The starting design is a 117-residue nanobody against a bacterial transcriptional regulator. It sits across a surface made of both helix and strand, with CDR2 supplying most of the contacts and CDR1, CDR3 and the framework adding the rest.

Target sequence: MDAVLIAKERTSLSEDAFYEIVVWQVPSPVPGSGHRFKYRLALVVRGECVLRYDNERGKGDHRHIGEREEPFAFTTLEALLTAFERDMERMLA

Starting nanobody: QVQLVESGGGLVQAGGSLRLSCAASGIIFTLNYIAWYRQDPGKQRALVARILLSDFANYDDSVKGRFTISRDNAKNTVHLQMNSLKPEDTAVYYCNAIDIETWEEYWGQGTQVTVSS

Folding the sequences together gives this model.
Amino acid sequence: MDAVLIAKERTSLSEDAFYEIVVWQVPSPVPGSGHRFKYRLALVVRGECVLRYDNERGKGDHRHIGEREEPFAFTTLEALLTAFERDMERMLA
Amino acid sequence: QVQLVESGGGLVQAGGSLRLSCAASGIIFTLNYIAWYRQDPGKQRALVARILLSDFANYDDSVKGRFTISRDNAKNTVHLQMNSLKPEDTAVYYCNAIDIETWEEYWGQGTQVTVSS
Repeated sequence: MDAVLIAKERTSLSEDAFYEIVVWQVPSPVPGSGHRFKYRLALVVRGECVLRYDNERGKGDHRHIGEREEPFAFTTLEALLTAFERDMERMLA
Repeated sequence: QVQLVESGGGLVQAGGSLRLSCAASGIIFTLNYIAWYRQDPGKQRALVARILLSDFANYDDSVKGRFTISRDNAKNTVHLQMNSLKPEDTAVYYCNAIDIETWEEYWGQGTQVTVSS
């Protein structure tokens, strides 16, 4: 069974800013995460990724806010997306 | 069956206001990204406004400051308040929903907005 792309959304917020949401459903738990969603959520401002949520490359569920990198507790896709959205609002304020 | 039903369109003079509504059945809007799109004849639908799960909202530059998207979870509806309307806002407006649990996309049938000078 192969990974299935279930979400791909890219939206321009301004000339210099956009966000992207990519979510895959995978047949086996993602290494380091213990669940079957593989994802990359990013806010890009003036060509720089200033906010990122991902669980790729065996690092588990984590986020990058500016220069800080930290783990976060995954529960549901709704909670993941909501957390990303709230961080976006804060970063763009 | 999922249904999205738009209402509130019509004919209005330039400078006037309209409030579009989108009512859903068969889905619960709190688990959806919801948007308003417009379509001009012969063109693809274009995003006008989108509201995310946290109520973060994004707008096309041409409507910023004039249009406001909002969600009423108790009534399972989304609205587009359209102020300071211009003739170029004339289009068919569609409600769109993306269910974040299934990532299925739904569209309404559209409502005509006509702004006369």

Numbering is sequential along each chain and follows no antibody scheme. On the helical side, binder Y33, L52, L53 and S54 gather around target E85. On the strand side, binder R50 forms a salt bridge with target E9, and binder W103 rests on target I6 and A7. All structures and effects on binding here are computational predictions, not measurements. Each candidate is built on the best design so far, the incumbent.

The first candidate is Y33→F + S54→T. Both original residues pack against target E85 and hydrogen-bond to it. The short version: likely much worse binding. No reliable pose emerges. Phenylalanine lacks the tyrosine hydroxyl and threonine adds a methyl, so either could disturb the bonding around that carboxylate.

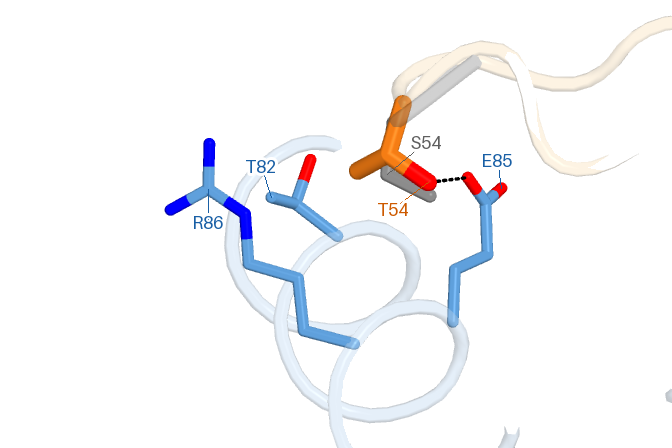
S54→T beside target T82, E85 and R86, with the old side chain gray, the new one orange and target residues blue. Here and below, any dashes link polar atoms that lie close in one sampled model; some don't hold up in repeat predictions, and the text doesn't count them.

T30→R + E101→N changes a CDR1 and a CDR3 residue, neither in steady contact with the target. This variant is predicted to engage more strongly than the incumbent, so both mutations carry forward. Binder R30 grazes target E78, and binder N101 grazes target I6 and L77. Adding a positive charge and removing a negative one plausibly suits this acidic surface, though their contributions can't be separated.

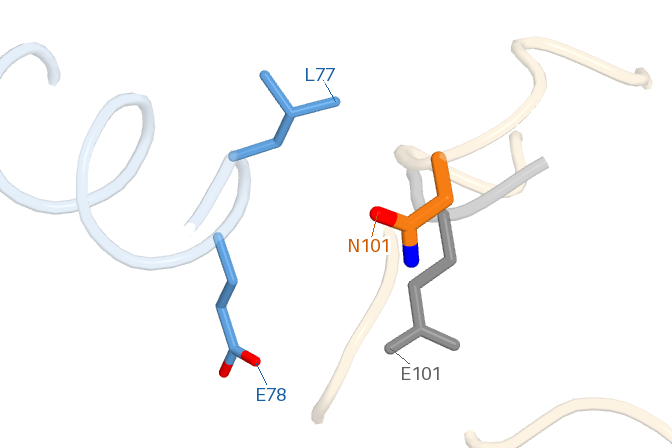
E101→N near target L77 and E78.

In R50→Y + L53→H, the arginine pairs with target E9 and hydrogen-bonds to target T11, while the leucine lies against target E78, L81 and E85. With these mutations in place, the binder is expected to fall far short of the incumbent. It can't be placed with confidence, perhaps because the salt bridge is gone or because histidine fits the leucine's site poorly.

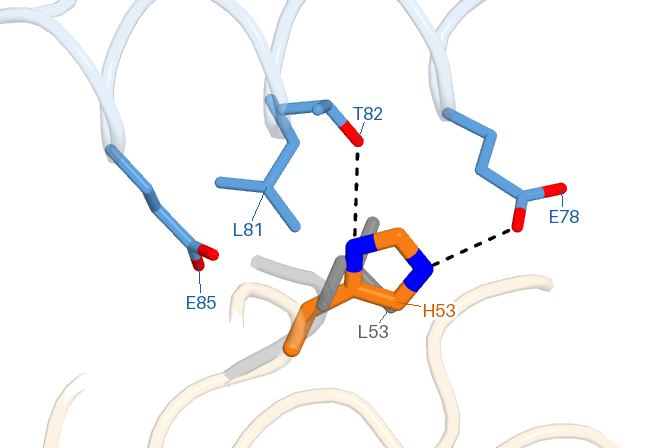
L53→H with target E78, L81, T82 and E85.

Next is L52→F + T102→Y, where the leucine leans on target E85 and the threonine just brushes target I6. The modelled grip is far looser than the incumbent's. Binder F52 reaches target Y19, E85 and M88, and Y102 stays peripheral, but binder F56, N58 and K64 lose contacts with target S12 and L13. The larger ring at 52 may push CDR2 off the strand.

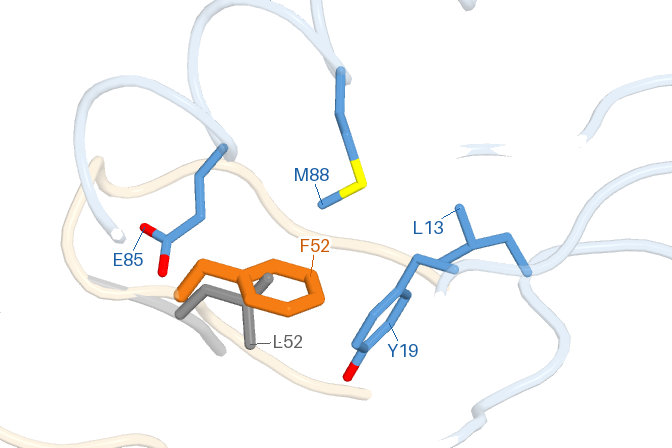
L52→F among target L13, Y19, E85 and M88.

L31→I + R50→G alters a light contact with target E78 and the arginine that reaches target E9 and T11. In short, binding is likely much worse. There is no dependable pose. I suspect the lost salt bridge, although this pair doesn't isolate it.

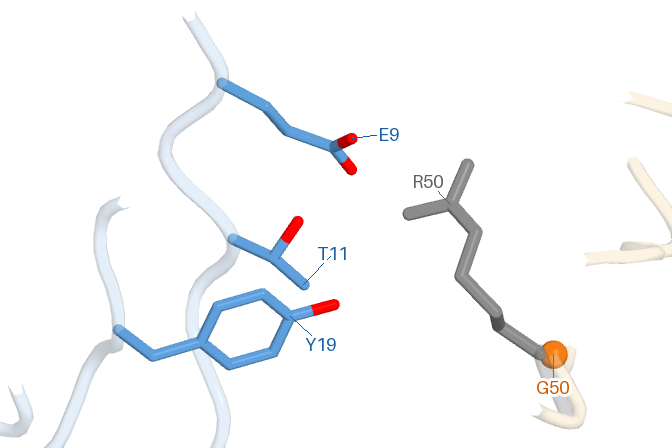
R50→G laid onto the earlier design's pose, with target E9, T11 and Y19.

In N58→R + W103→R, the asparagine bonds to the backbone of target S12 and touches target L13, while the tryptophan covers target I6, A7, E9 and I21. Predicted engagement is far weaker than the incumbent's, with no convincing placement. Both arginines would meet partly nonpolar sites, which suggests that positive charge isn't welcome everywhere.

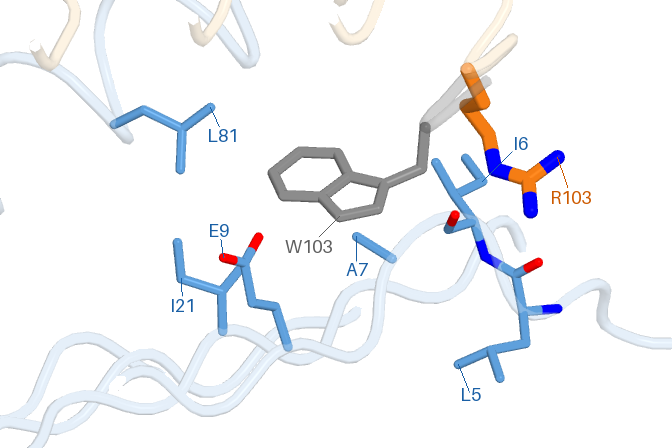
W103→R overlaid on the earlier pose, with target L5, I6, A7, E9, I21 and L81.

N58→Y changes only that asparagine beside target S12 and L13. With it, the binder is predicted to outperform the incumbent, and the mutation is kept. The ring packs against target T11, L13 and Y19 and hydrogen-bonds to that tyrosine. This broader coverage apparently outweighs the contacts that binder F56 and K64 lose with target L13.

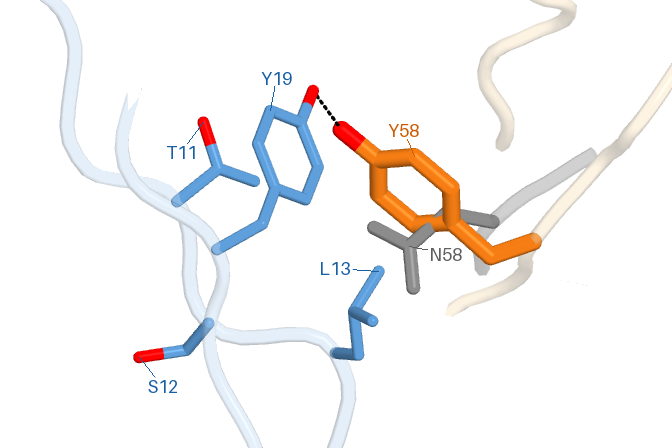
N58→Y with target T11, S12, L13 and Y19.

L52→N swaps the leucine against target E85 for a polar residue of similar size. Afterwards the binder is expected to hold on far more loosely than the incumbent, and its pose is unresolved. The site probably needs nonpolar packing next to the hydrogen bonds around that glutamate.

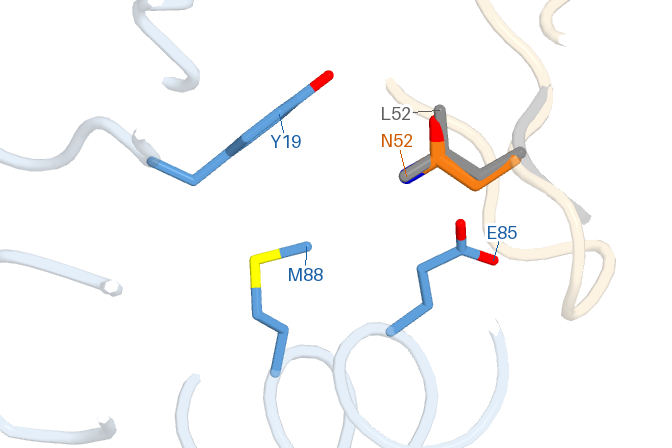
L52→N superimposed on the earlier pose, with target Y19, E85 and M88.

L52→N + L53→V repeats that swap and shortens the neighboring leucine, which lies on target E78, L81 and E85. The verdict is likely much worse binding, again without a trustworthy pose. L52→N does that alone, so this says little about valine.

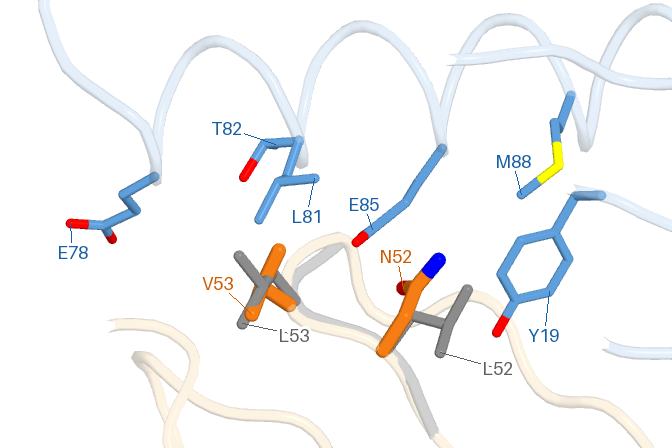
L52→N + L53→V on the earlier pose, with target Y19, E78, L81, T82, E85 and M88.

In CDR3, I100→L + T102→E replaces an isoleucine packed against target L77, E78 and L81 and the threonine skimming target I6. Computed engagement is much weaker than the incumbent's. Binder L100 only grazes target I6 and L81, and E102 stays marginal. Binder L31 and L53 come off target E78, while binder W103 trades target I21 for K8. Altered branching or the added negative charge could be shifting the loops.

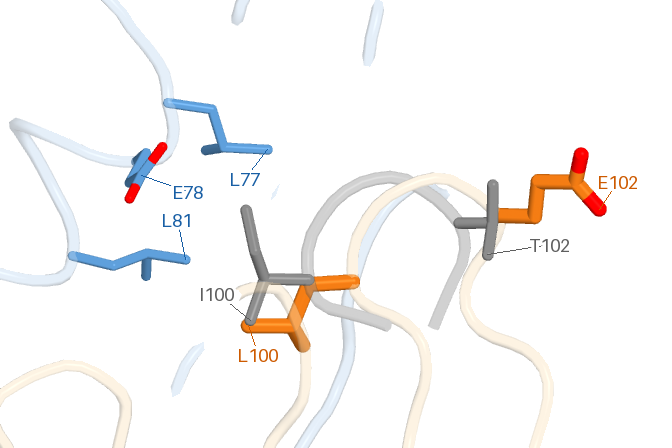
I100→L + T102→E with target L77, E78 and L81.

N32→H + D55→G involves a CDR1 and a CDR2 residue with no steady target contacts. This binder is predicted to outperform the incumbent and replaces it. Neither new residue makes steady contact either. Binder F56 regains target L13, while binder Y33 and L53 lose target I21 and L81, respectively. The contacts don't explain the gain, though shedding an acid or freeing the CDR2 backbone might.

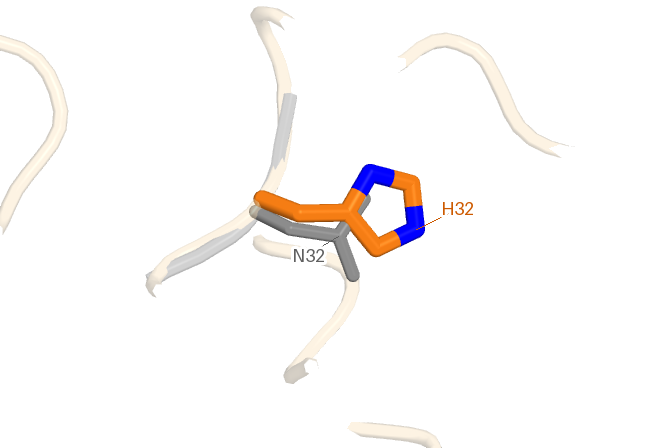
N32→H, with no target residue close enough to draw.

Y59→H replaces a CDR2 tyrosine that scarcely reaches target L13. The modelled hold is about as tight as the incumbent's, so the mutation isn't adopted. The histidine has no steady contact, and binder Y33 recovers target I21. Position 59 seems peripheral.

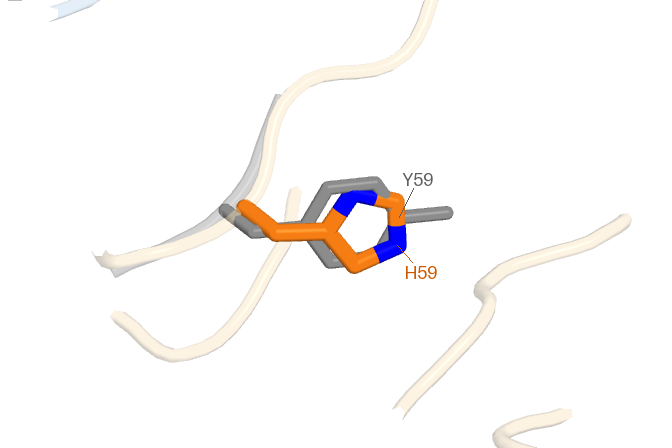
Y59→H, with no target residue within drawing range.

L52→N + F56→H changes the leucine on target E85 and a ring nestled among target L13, M88, E89 and L92. The short answer is likely much worse binding. No credible pose results, and with L52→N present, the histidine can't be judged separately.

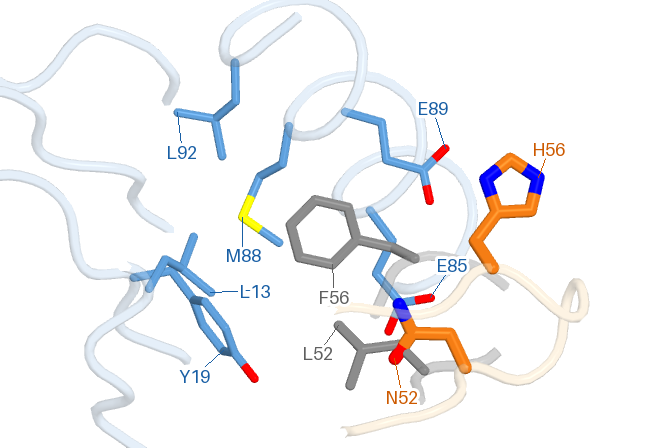
L52→N + F56→H with target L13, Y19, E85, M88, E89 and L92.

W103→N removes an indole that now packs against target A7, I21 and L81 and hydrogen-bonds to target E9. The variant is predicted to engage less strongly than the incumbent. The asparagine merely brushes target I6, and binder Y33 and Y58 lose their hydrogen bonds to target E85 and Y19. The big ring probably fills a nonpolar patch and steadies the wider interface.

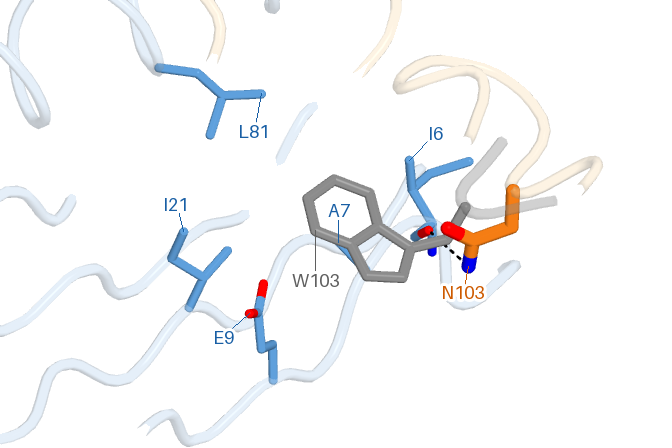
W103→N with target I6, A7, E9, I21 and L81.

R50→L changes just the arginine paired with target E9. With leucine there, the binder is expected to underperform the incumbent by a wide margin. Binder L50 packs against target Y19, and other contacts reshuffle, with binder L31 and L53 leaving target E78. Nonpolar packing apparently can't replace the charge pair, which fits the tyrosine and glycine candidates too.

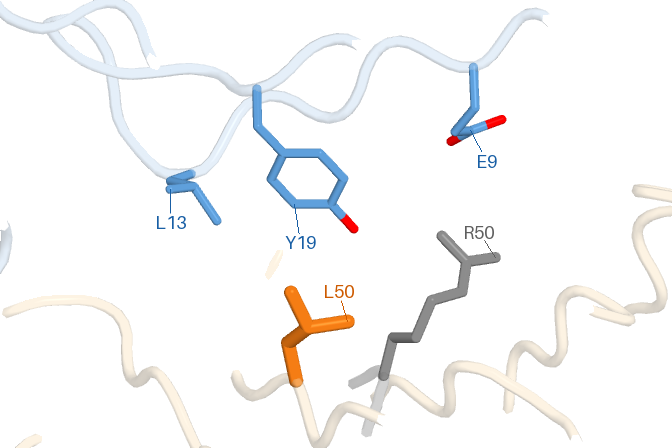
R50→L with target E9, L13 and Y19.

W103→K puts lysine where the indole meets target A7, E9, I21 and L81. The predicted hold is far looser than the incumbent's, with no settled pose. Lysine could in principle pair with target E9, but like arginine and asparagine it lacks the broad aromatic face this site seems to need.

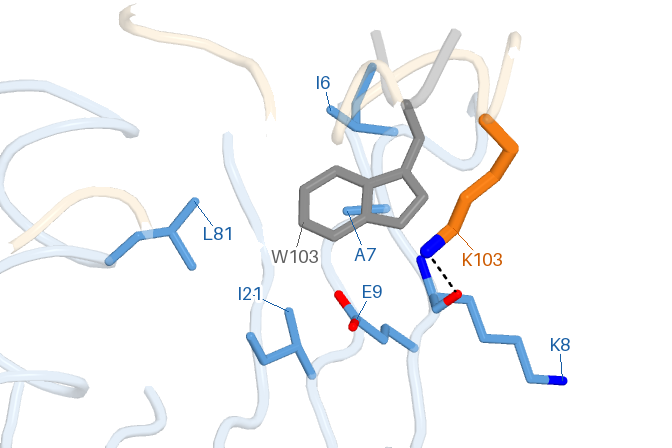
W103→K with target I6, A7, K8, E9, I21 and L81.

L31→I + F56→I alters the leucine now resting on target E78 and the ring among target L13, M88, E89 and L92. In brief, binding is likely much worse. Binder I31 hardly reaches target E78, binder I56 touches only target E85 and E89, and binder Y58 leaves target T11 and Y19 for L92. Losing the ring's hydrophobic contacts is a plausible cause, but neither mutation is tested alone.

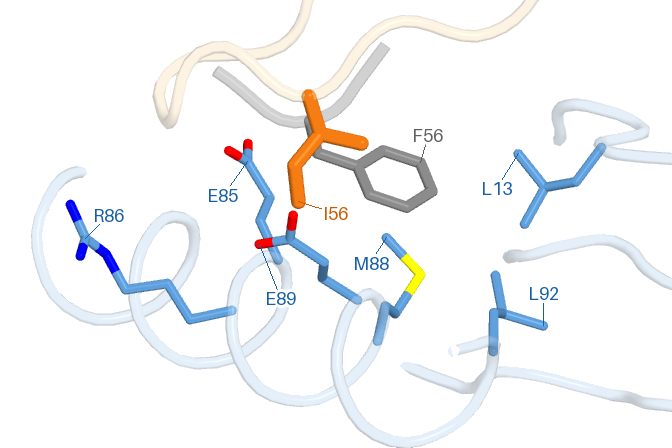
F56→I with target L13, E85, R86, M88, E89 and L92.

I34→L changes a CDR1 residue with no steady target contact. Predicted engagement is about as strong as that of the incumbent, which stays. The leucine makes no steady contact either, so this conservative swap probably leaves the interface alone.

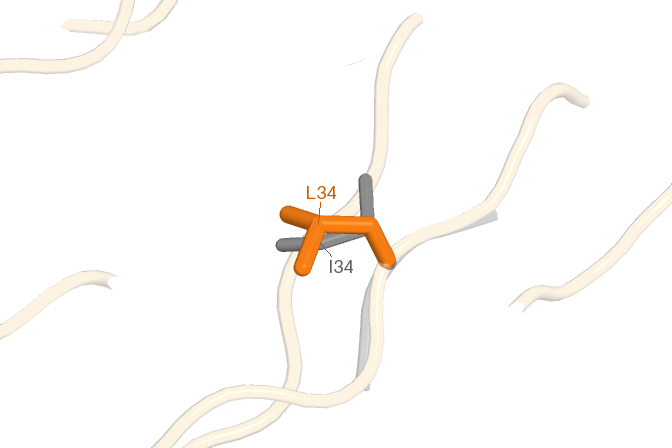
I34→L, with no target residue near enough to show.

The best design overall carries T30→R + N32→H + D55→G + N58→Y + E101→N. It is predicted to bind far better than the start, with a confidently modelled interface in which binder R30 forms a salt bridge to target E78.

Final sequence: QVQLVESGGGLVQAGGSLRLSCAASGIIFRLHYIAWYRQDPGKQRALVARILLSGFAYYDDSVKGRFTISRDNAKNTVHLQMNSLKPEDTAVYYCNAIDINTWEEYWGQGTQVTVSS

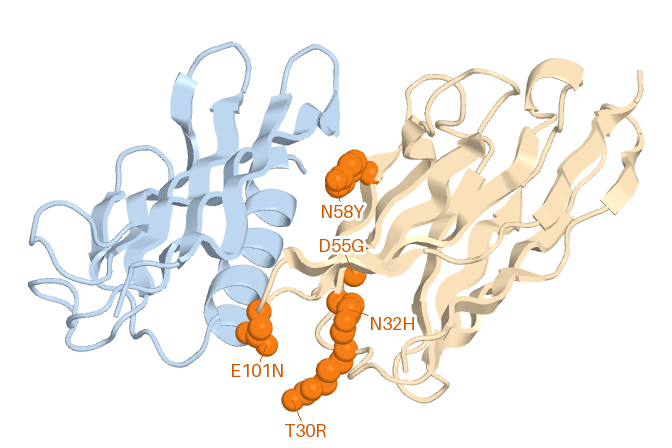
The whole final complex, with the target pale blue, the binder pale orange and side chains that differ from the start as orange spheres.

On the helical side, the predictions favor surrounding target E85 with hydrogen bonds from binder Y33, S54 and the L53 backbone, supported by leucines at 52 and 53, with binder I100 against target L77, E78 and L81. On the strand side, they favor arginine at binder 50 for target E9 and tyrosine at binder 58 for target T11, L13 and Y19. Aromatics at binder 56 and 103 span both sides, and a less acidic rim appears to help, although that evidence comes from paired mutations. Binder 34 and 59 tolerate the swaps tried. The changes to avoid, by these predictions, are removing the charge at binder 50, putting a polar residue like asparagine at 52, and trading the tryptophan at 103 for a small polar or charged side chain.